# Nanobody mutations against a Roseovarius type IV pilus biogenesis protein

Target, a type IV pilus biogenesis protein from Roseovarius: MSETTQTSEATLAAATTQDALPDARLSLLGTLLGPDMSHALMRIGKSTVARVTVGDVIDGATVAAIGEGVVMLARAGRTERLSLPTI

Starting nanobody, numbered sequentially along the chain: EVQLVESGGGLVQPGGSLTLSCAASGFAVSTSDLAWYRQAPGKKRELVAGIFSDGIIIYMDSVKGRFTISRDNAKNSVYLQMNSLRAEDTAVYYCARYRRLTPPIFKVTHWGQGTLVTVSS

All structures and binding effects here are computational predictions, not measurements.

## p.Asp54Leu

In the binder's CDR2, p.Asp54Leu is predicted to weaken binding greatly relative to the starting sequence, which is the baseline. Asp54 forms a salt bridge with target Arg51, whereas the leucine design cannot be placed reliably on the target. Losing the negative charge is the likely cause.

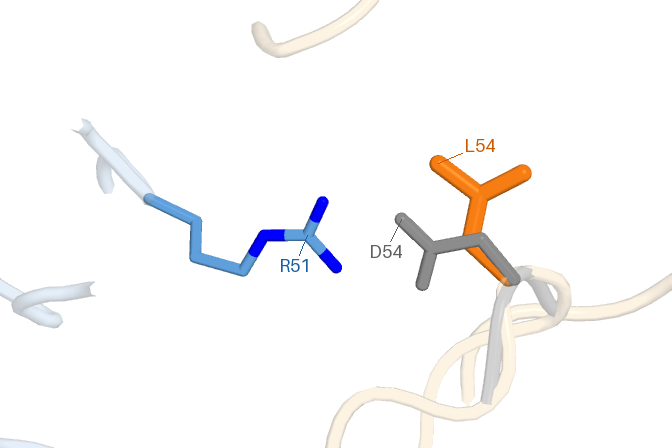
p.Asp54Leu overlaid on the baseline pose near target Arg51, with the old side chain gray, the new one orange and the target blue. Only one of the repeated predictions is pictured each time, with dashes for its possible hydrogen bonds; the text goes by what most predictions agree on, which may be fewer bonds.

## p.Ile58Arg

The modelled interaction gets much weaker with p.Ile58Arg in CDR2. Binder Ile58 rests against target Gly30, Leu41 and Arg51, and no dependable complex emerges with arginine. A long, positive side chain probably suits neither the nonpolar patch nor the neighbouring charge of Arg51.

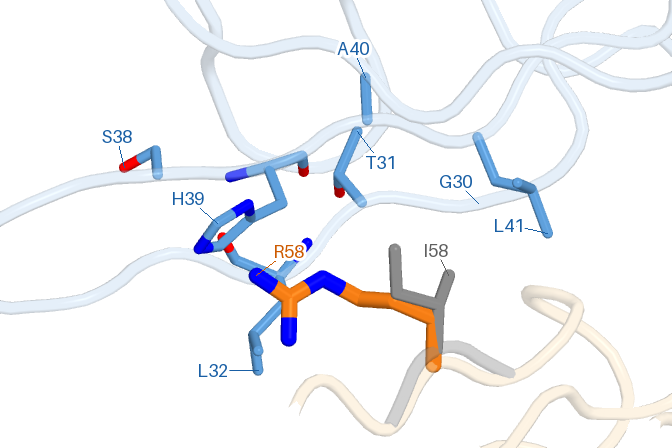
p.Ile58Arg overlaid on the baseline pose, with target residues including Gly30, His39 and Leu41.

## p.Tyr98Ile

The CDR3 mutation p.Tyr98Ile gives a far poorer predicted binder. Binder Tyr98 lies against target Val49, but with isoleucine the binding arrangement is uncertain. Isoleucine is hydrophobic too, so the ring's reach or shape may be what matters.

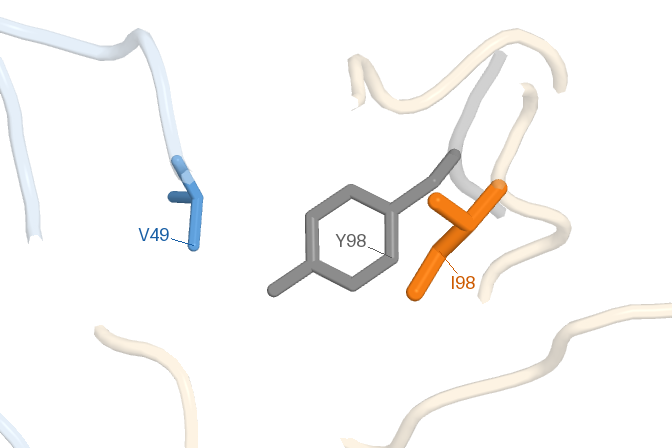
p.Tyr98Ile beside target Val49.

## p.Tyr59Gln

In CDR2, p.Tyr59Gln is expected to hurt binding. Binder Tyr59 only grazes target Leu29 and Gly30, and glutamine keeps just the faint touch on Gly30. Elsewhere, binder Met60 gains packing against target Leu29, while binder Val108 loses its packing against target Ser47. The local contacts explain little, so the effect may be indirect.

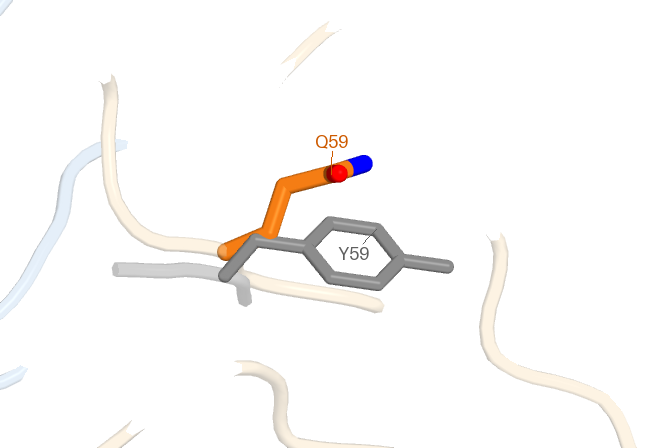
p.Tyr59Gln, with no target residue near enough to draw.

## p.Tyr98Asp

The predicted effect of p.Tyr98Asp is strongly negative. The CDR3 ring that meets target Val49 becomes a short carboxylate, and the nanobody no longer has a well-defined position. Aspartate presumably offers too little nonpolar surface to cover a valine.

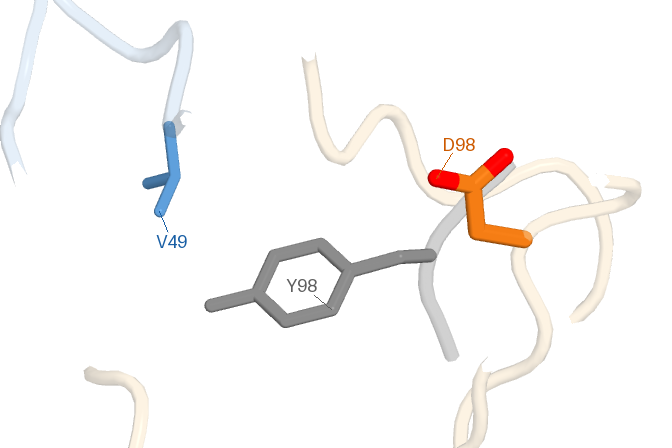
p.Tyr98Asp next to target Val49.

## p.Tyr98Glu

With p.Tyr98Glu, the modelled interaction again gets much weaker. No trustworthy contacts can be assigned in place of the tyrosine's packing on target Val49. Glutamate reaches farther than aspartate, but that apparently cannot make a charged group substitute for a ring.

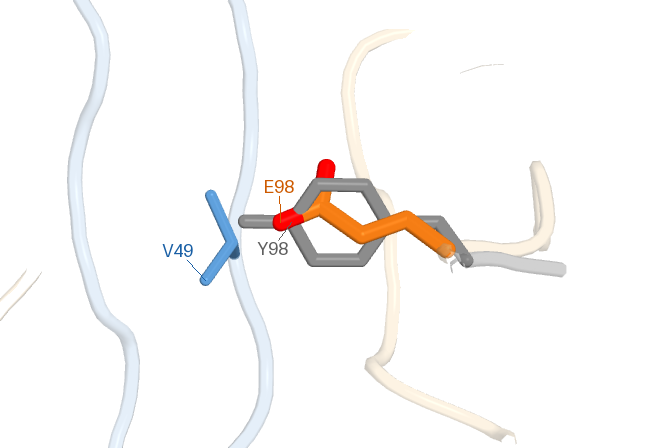
p.Tyr98Glu shown with target Val49.

## p.Asp54Trp

Back in CDR2, p.Asp54Trp is expected to hurt badly. Tryptophan cannot reproduce the aspartate's salt bridge to target Arg51, and the complex becomes uncertain. Aromatic rings can stack on arginine, but that seems no replacement for charge pairing at this position.

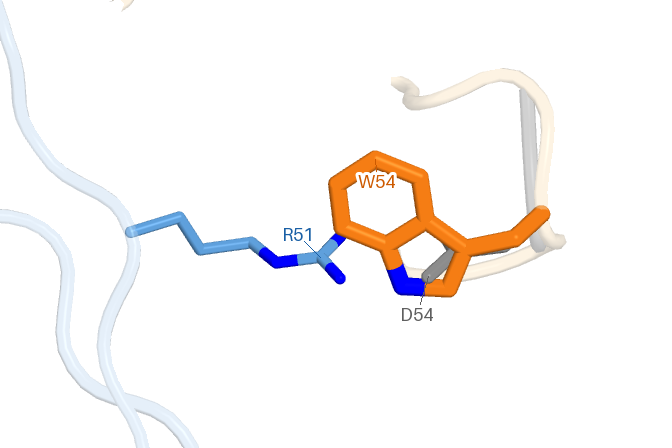
p.Asp54Trp superimposed on the baseline pose beside target Arg51.

## p.Ile56Asp

The design carrying p.Ile56Asp is a much poorer predicted binder. Ile56, in CDR2, nestles against target Leu32, His39 and Arg51, while the aspartate version finds no convincing fit. Even with an arginine nearby, this position appears to need nonpolar packing more than another acid.

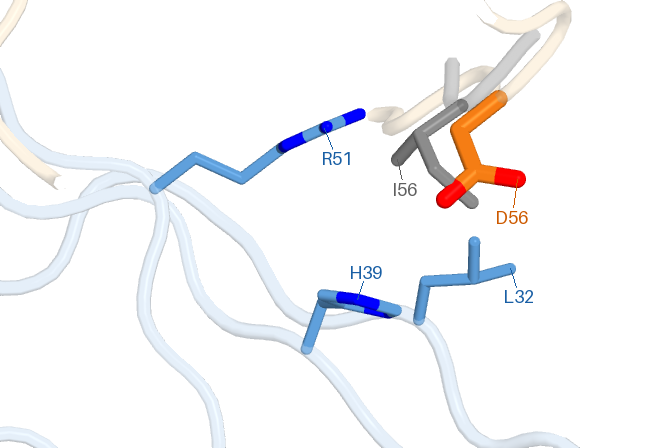
p.Ile56Asp among target Leu32, His39 and Arg51.

## p.Phe106Ala

In CDR3, p.Phe106Ala is predicted to weaken binding sharply. Binder Phe106 makes a main-chain hydrogen bond with the backbone of target Val49 and leans on target Arg51. Alanine could in principle keep that bond, yet its binding mode is unresolved, suggesting that the side chain helps hold the loop against the target strand.

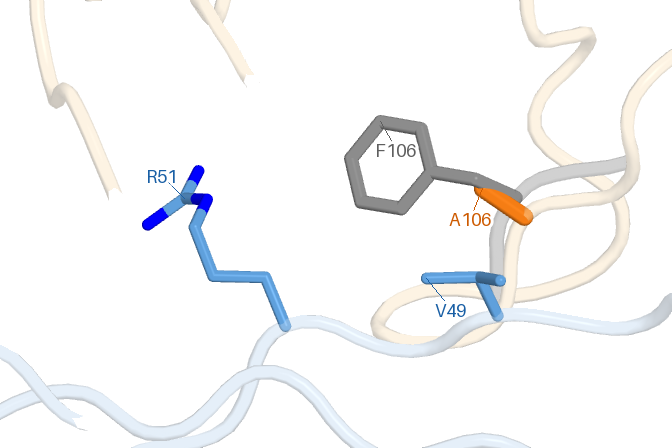
p.Phe106Ala with target Val49 and Arg51.

## p.Ile56Tyr

For p.Ile56Tyr, the predicted effect is heavily negative. The isoleucine's fit against target Leu32, His39 and Arg51 gives way to an unreliable model. Tyrosine may be too bulky here, which together with the aspartate result points to a compact hydrophobic side chain.

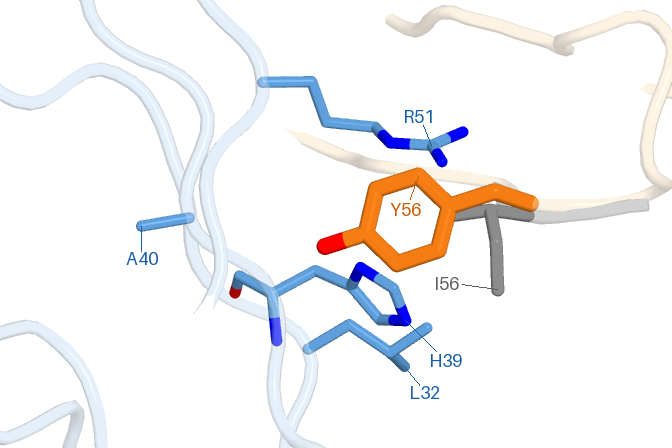
p.Ile56Tyr laid over the baseline pose, with target Leu32, His39, Ala40 and Arg51.

## p.Ile58Val

The mutation p.Ile58Val makes the modelled interaction far weaker. Valine is only one carbon smaller than the isoleucine touching target Gly30, Leu41 and Arg51, yet the design has no credible placement. With arginine also disfavored, this spot seems sensitive to exact fit, although the contacts do not explain so large a drop.

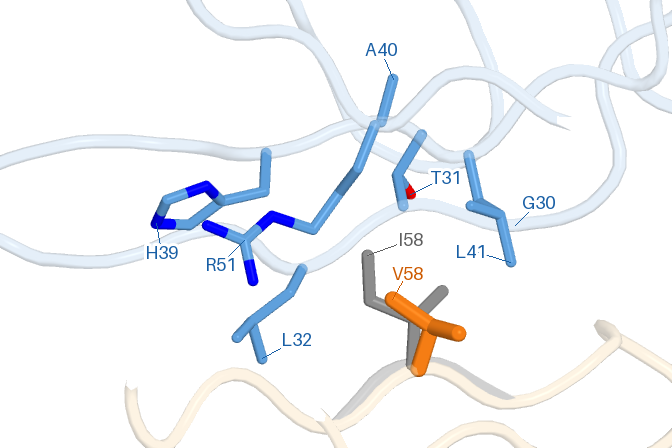
p.Ile58Val on the baseline pose, with target residues including Gly30, Leu41 and Arg51.

## p.Asp54Gln

Binding is predicted to weaken greatly with p.Asp54Gln. Glutamine is polar but neutral, so it cannot keep the salt bridge to target Arg51, and its own contacts remain uncertain. Leucine, tryptophan and glutamine all remove the charge, the simplest explanation for their shared outcome.

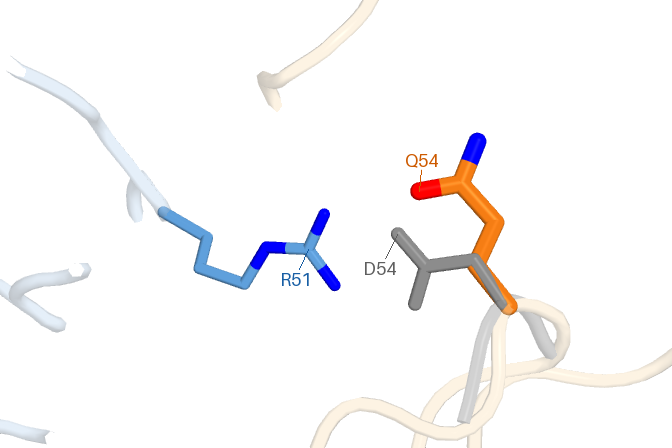
p.Asp54Gln overlaid on the baseline pose next to target Arg51.

## p.Phe106Leu

The p.Phe106Leu design is a poorer predicted binder, so the starting sequence remains the baseline. Leucine preserves the backbone hydrogen bond to target Val49, but packs against that valine instead of target Arg51. Packing is also lost between binder Ile105 and target Ile44, and between binder Val108 and target Ser47. An aliphatic side chain seems to support this stretch of CDR3 only partly.

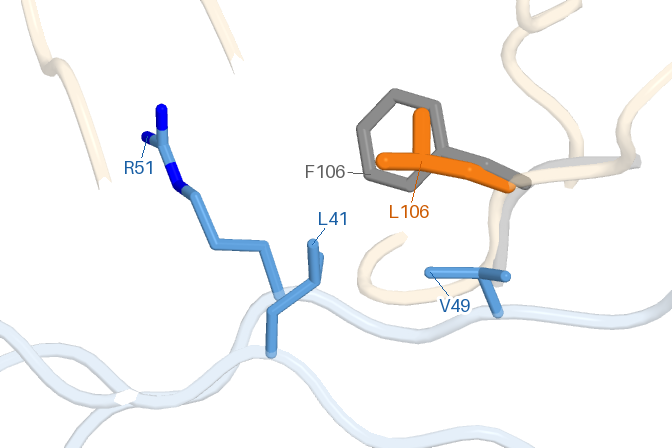
p.Phe106Leu near target Leu41, Val49 and Arg51.

## p.Phe106Tyr

At the same position, p.Phe106Tyr is predicted to strengthen binding, and this design becomes the baseline. Like phenylalanine, tyrosine bonds backbone to backbone with target Val49 and lies against target Arg51. Keeping the ring plausibly preserves a favorable aromatic contact with the arginine. The unchanged contacts do not reveal what the hydroxyl adds.

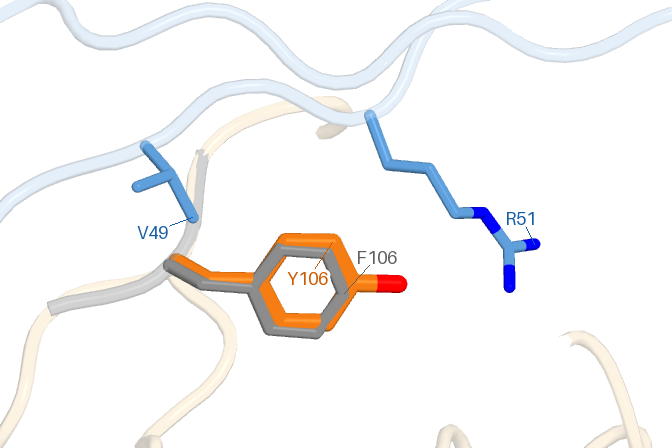
p.Phe106Tyr alongside target Val49 and Arg51.

## p.Phe52Gln

Added to the Tyr106 baseline, p.Phe52Gln is expected to hurt severely and is not kept. In that baseline, Phe52 of CDR2 contacts target Leu41 and Arg51, whereas glutamine leaves the nanobody's orientation in doubt. A flexible amide probably cannot replace the broad nonpolar face of the ring.

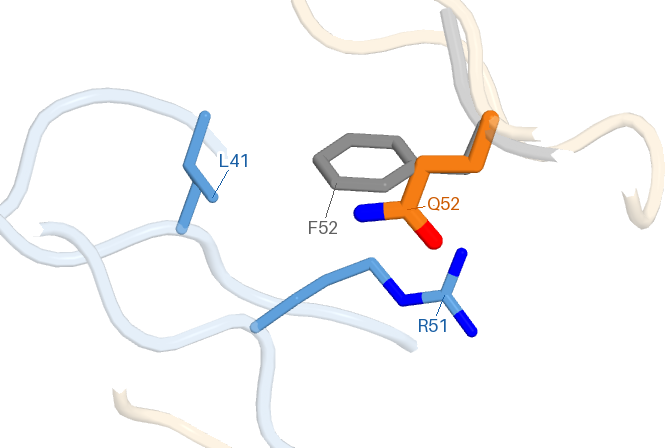
p.Phe52Gln superimposed on the baseline pose, with target Leu41 and Arg51.

## p.Pro104Ile

In CDR3, p.Pro104Ile has a positive predicted effect and joins Tyr106 in the baseline. Binder Pro104 shares a main-chain hydrogen bond with target Arg51 and touches target Val52. Isoleucine retains both interactions and adds packing against Arg51. The extra contact may account for the gain, and a β-branched residue may also suit pairing with a strand better than proline does.

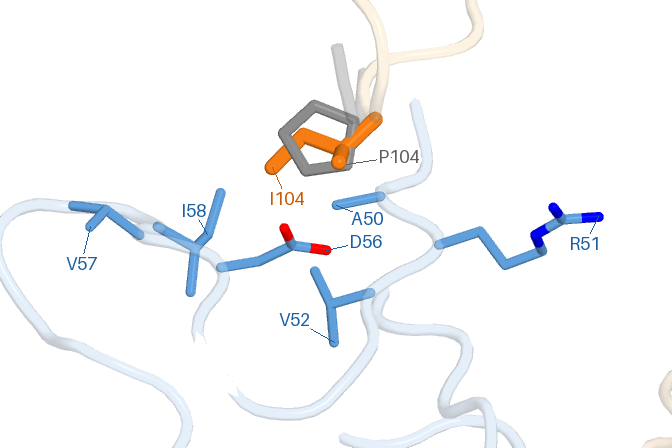
p.Pro104Ile with target residues including Ala50, Arg51 and Val52.

## p.Tyr106Thr

On the baseline carrying Ile104 and Tyr106, p.Tyr106Thr makes the modelled interaction much weaker and is dropped. Tyrosine supplies the backbone bond to target Val49 and a ring against target Arg51, while the threonine complex is too uncertain to interpret. Like alanine, threonine is probably too small to cover the arginine.

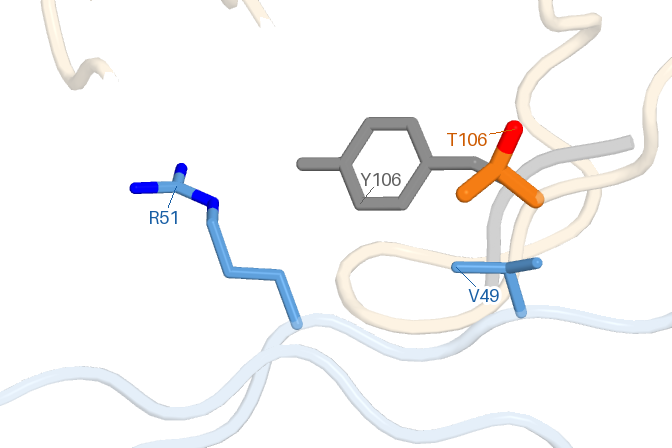
p.Tyr106Thr beside target Val49 and Arg51.

## The resulting nanobody

The best design overall combines p.Pro104Ile and p.Phe106Tyr, and is a far better predicted binder than the start.

Its sequence: EVQLVESGGGLVQPGGSLTLSCAASGFAVSTSDLAWYRQAPGKKRELVAGIFSDGIIIYMDSVKGRFTISRDNAKNSVYLQMNSLRAEDTAVYYCARYRRLTPIIYKVTHWGQGTLVTVSS

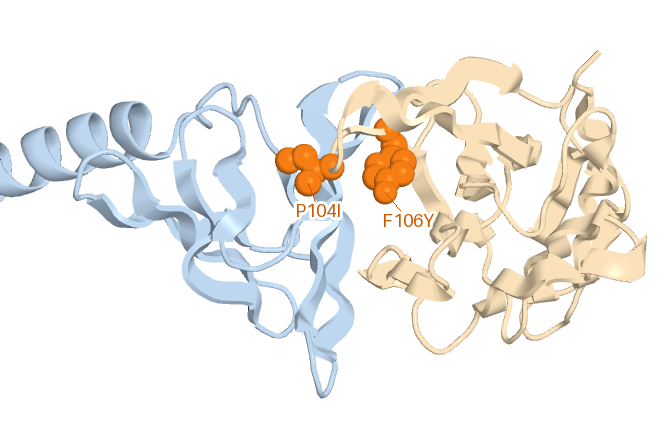
The whole final complex, with the target pale blue, the binder pale orange, and binder side chains Ile104 and Tyr106 as orange spheres.

## What this target wants from a binder

The predictions favor surrounding target Arg51 with both charge and packing. In the binder's CDR2, that means aspartate at 54 for the salt bridge, phenylalanine at 52, and isoleucines at 56 and 58, which together also cover target Gly30, Leu32, His39 and Leu41.

In CDR3, they favor backbone pairing of binder positions 104, 106 and 108 with target Arg51, Val49 and Ser47, respectively. Isoleucine is preferred to proline at 104, and 106 does best with an aromatic ring, tyrosine ahead of phenylalanine. Tyrosine is also favored at 98, against target Val49.

The final model includes further contacts that no mutation tests. Binder Leu47 meets target Leu29 and Leu41, binder Asp61 meets target Leu84, and binder Ile105 meets target Ile44 and Ala50. Binder Lys64 hydrogen-bonds to the backbone of target Thr31 and forms a salt bridge with target Glu68.

On the binder, the predictions argue against neutralizing Asp54, putting charges at 56, 58 or 98, resizing the isoleucines at 56 and 58, or removing the rings at 52, 98 and 106. Even Tyr59, with little direct contact, is favored over glutamine.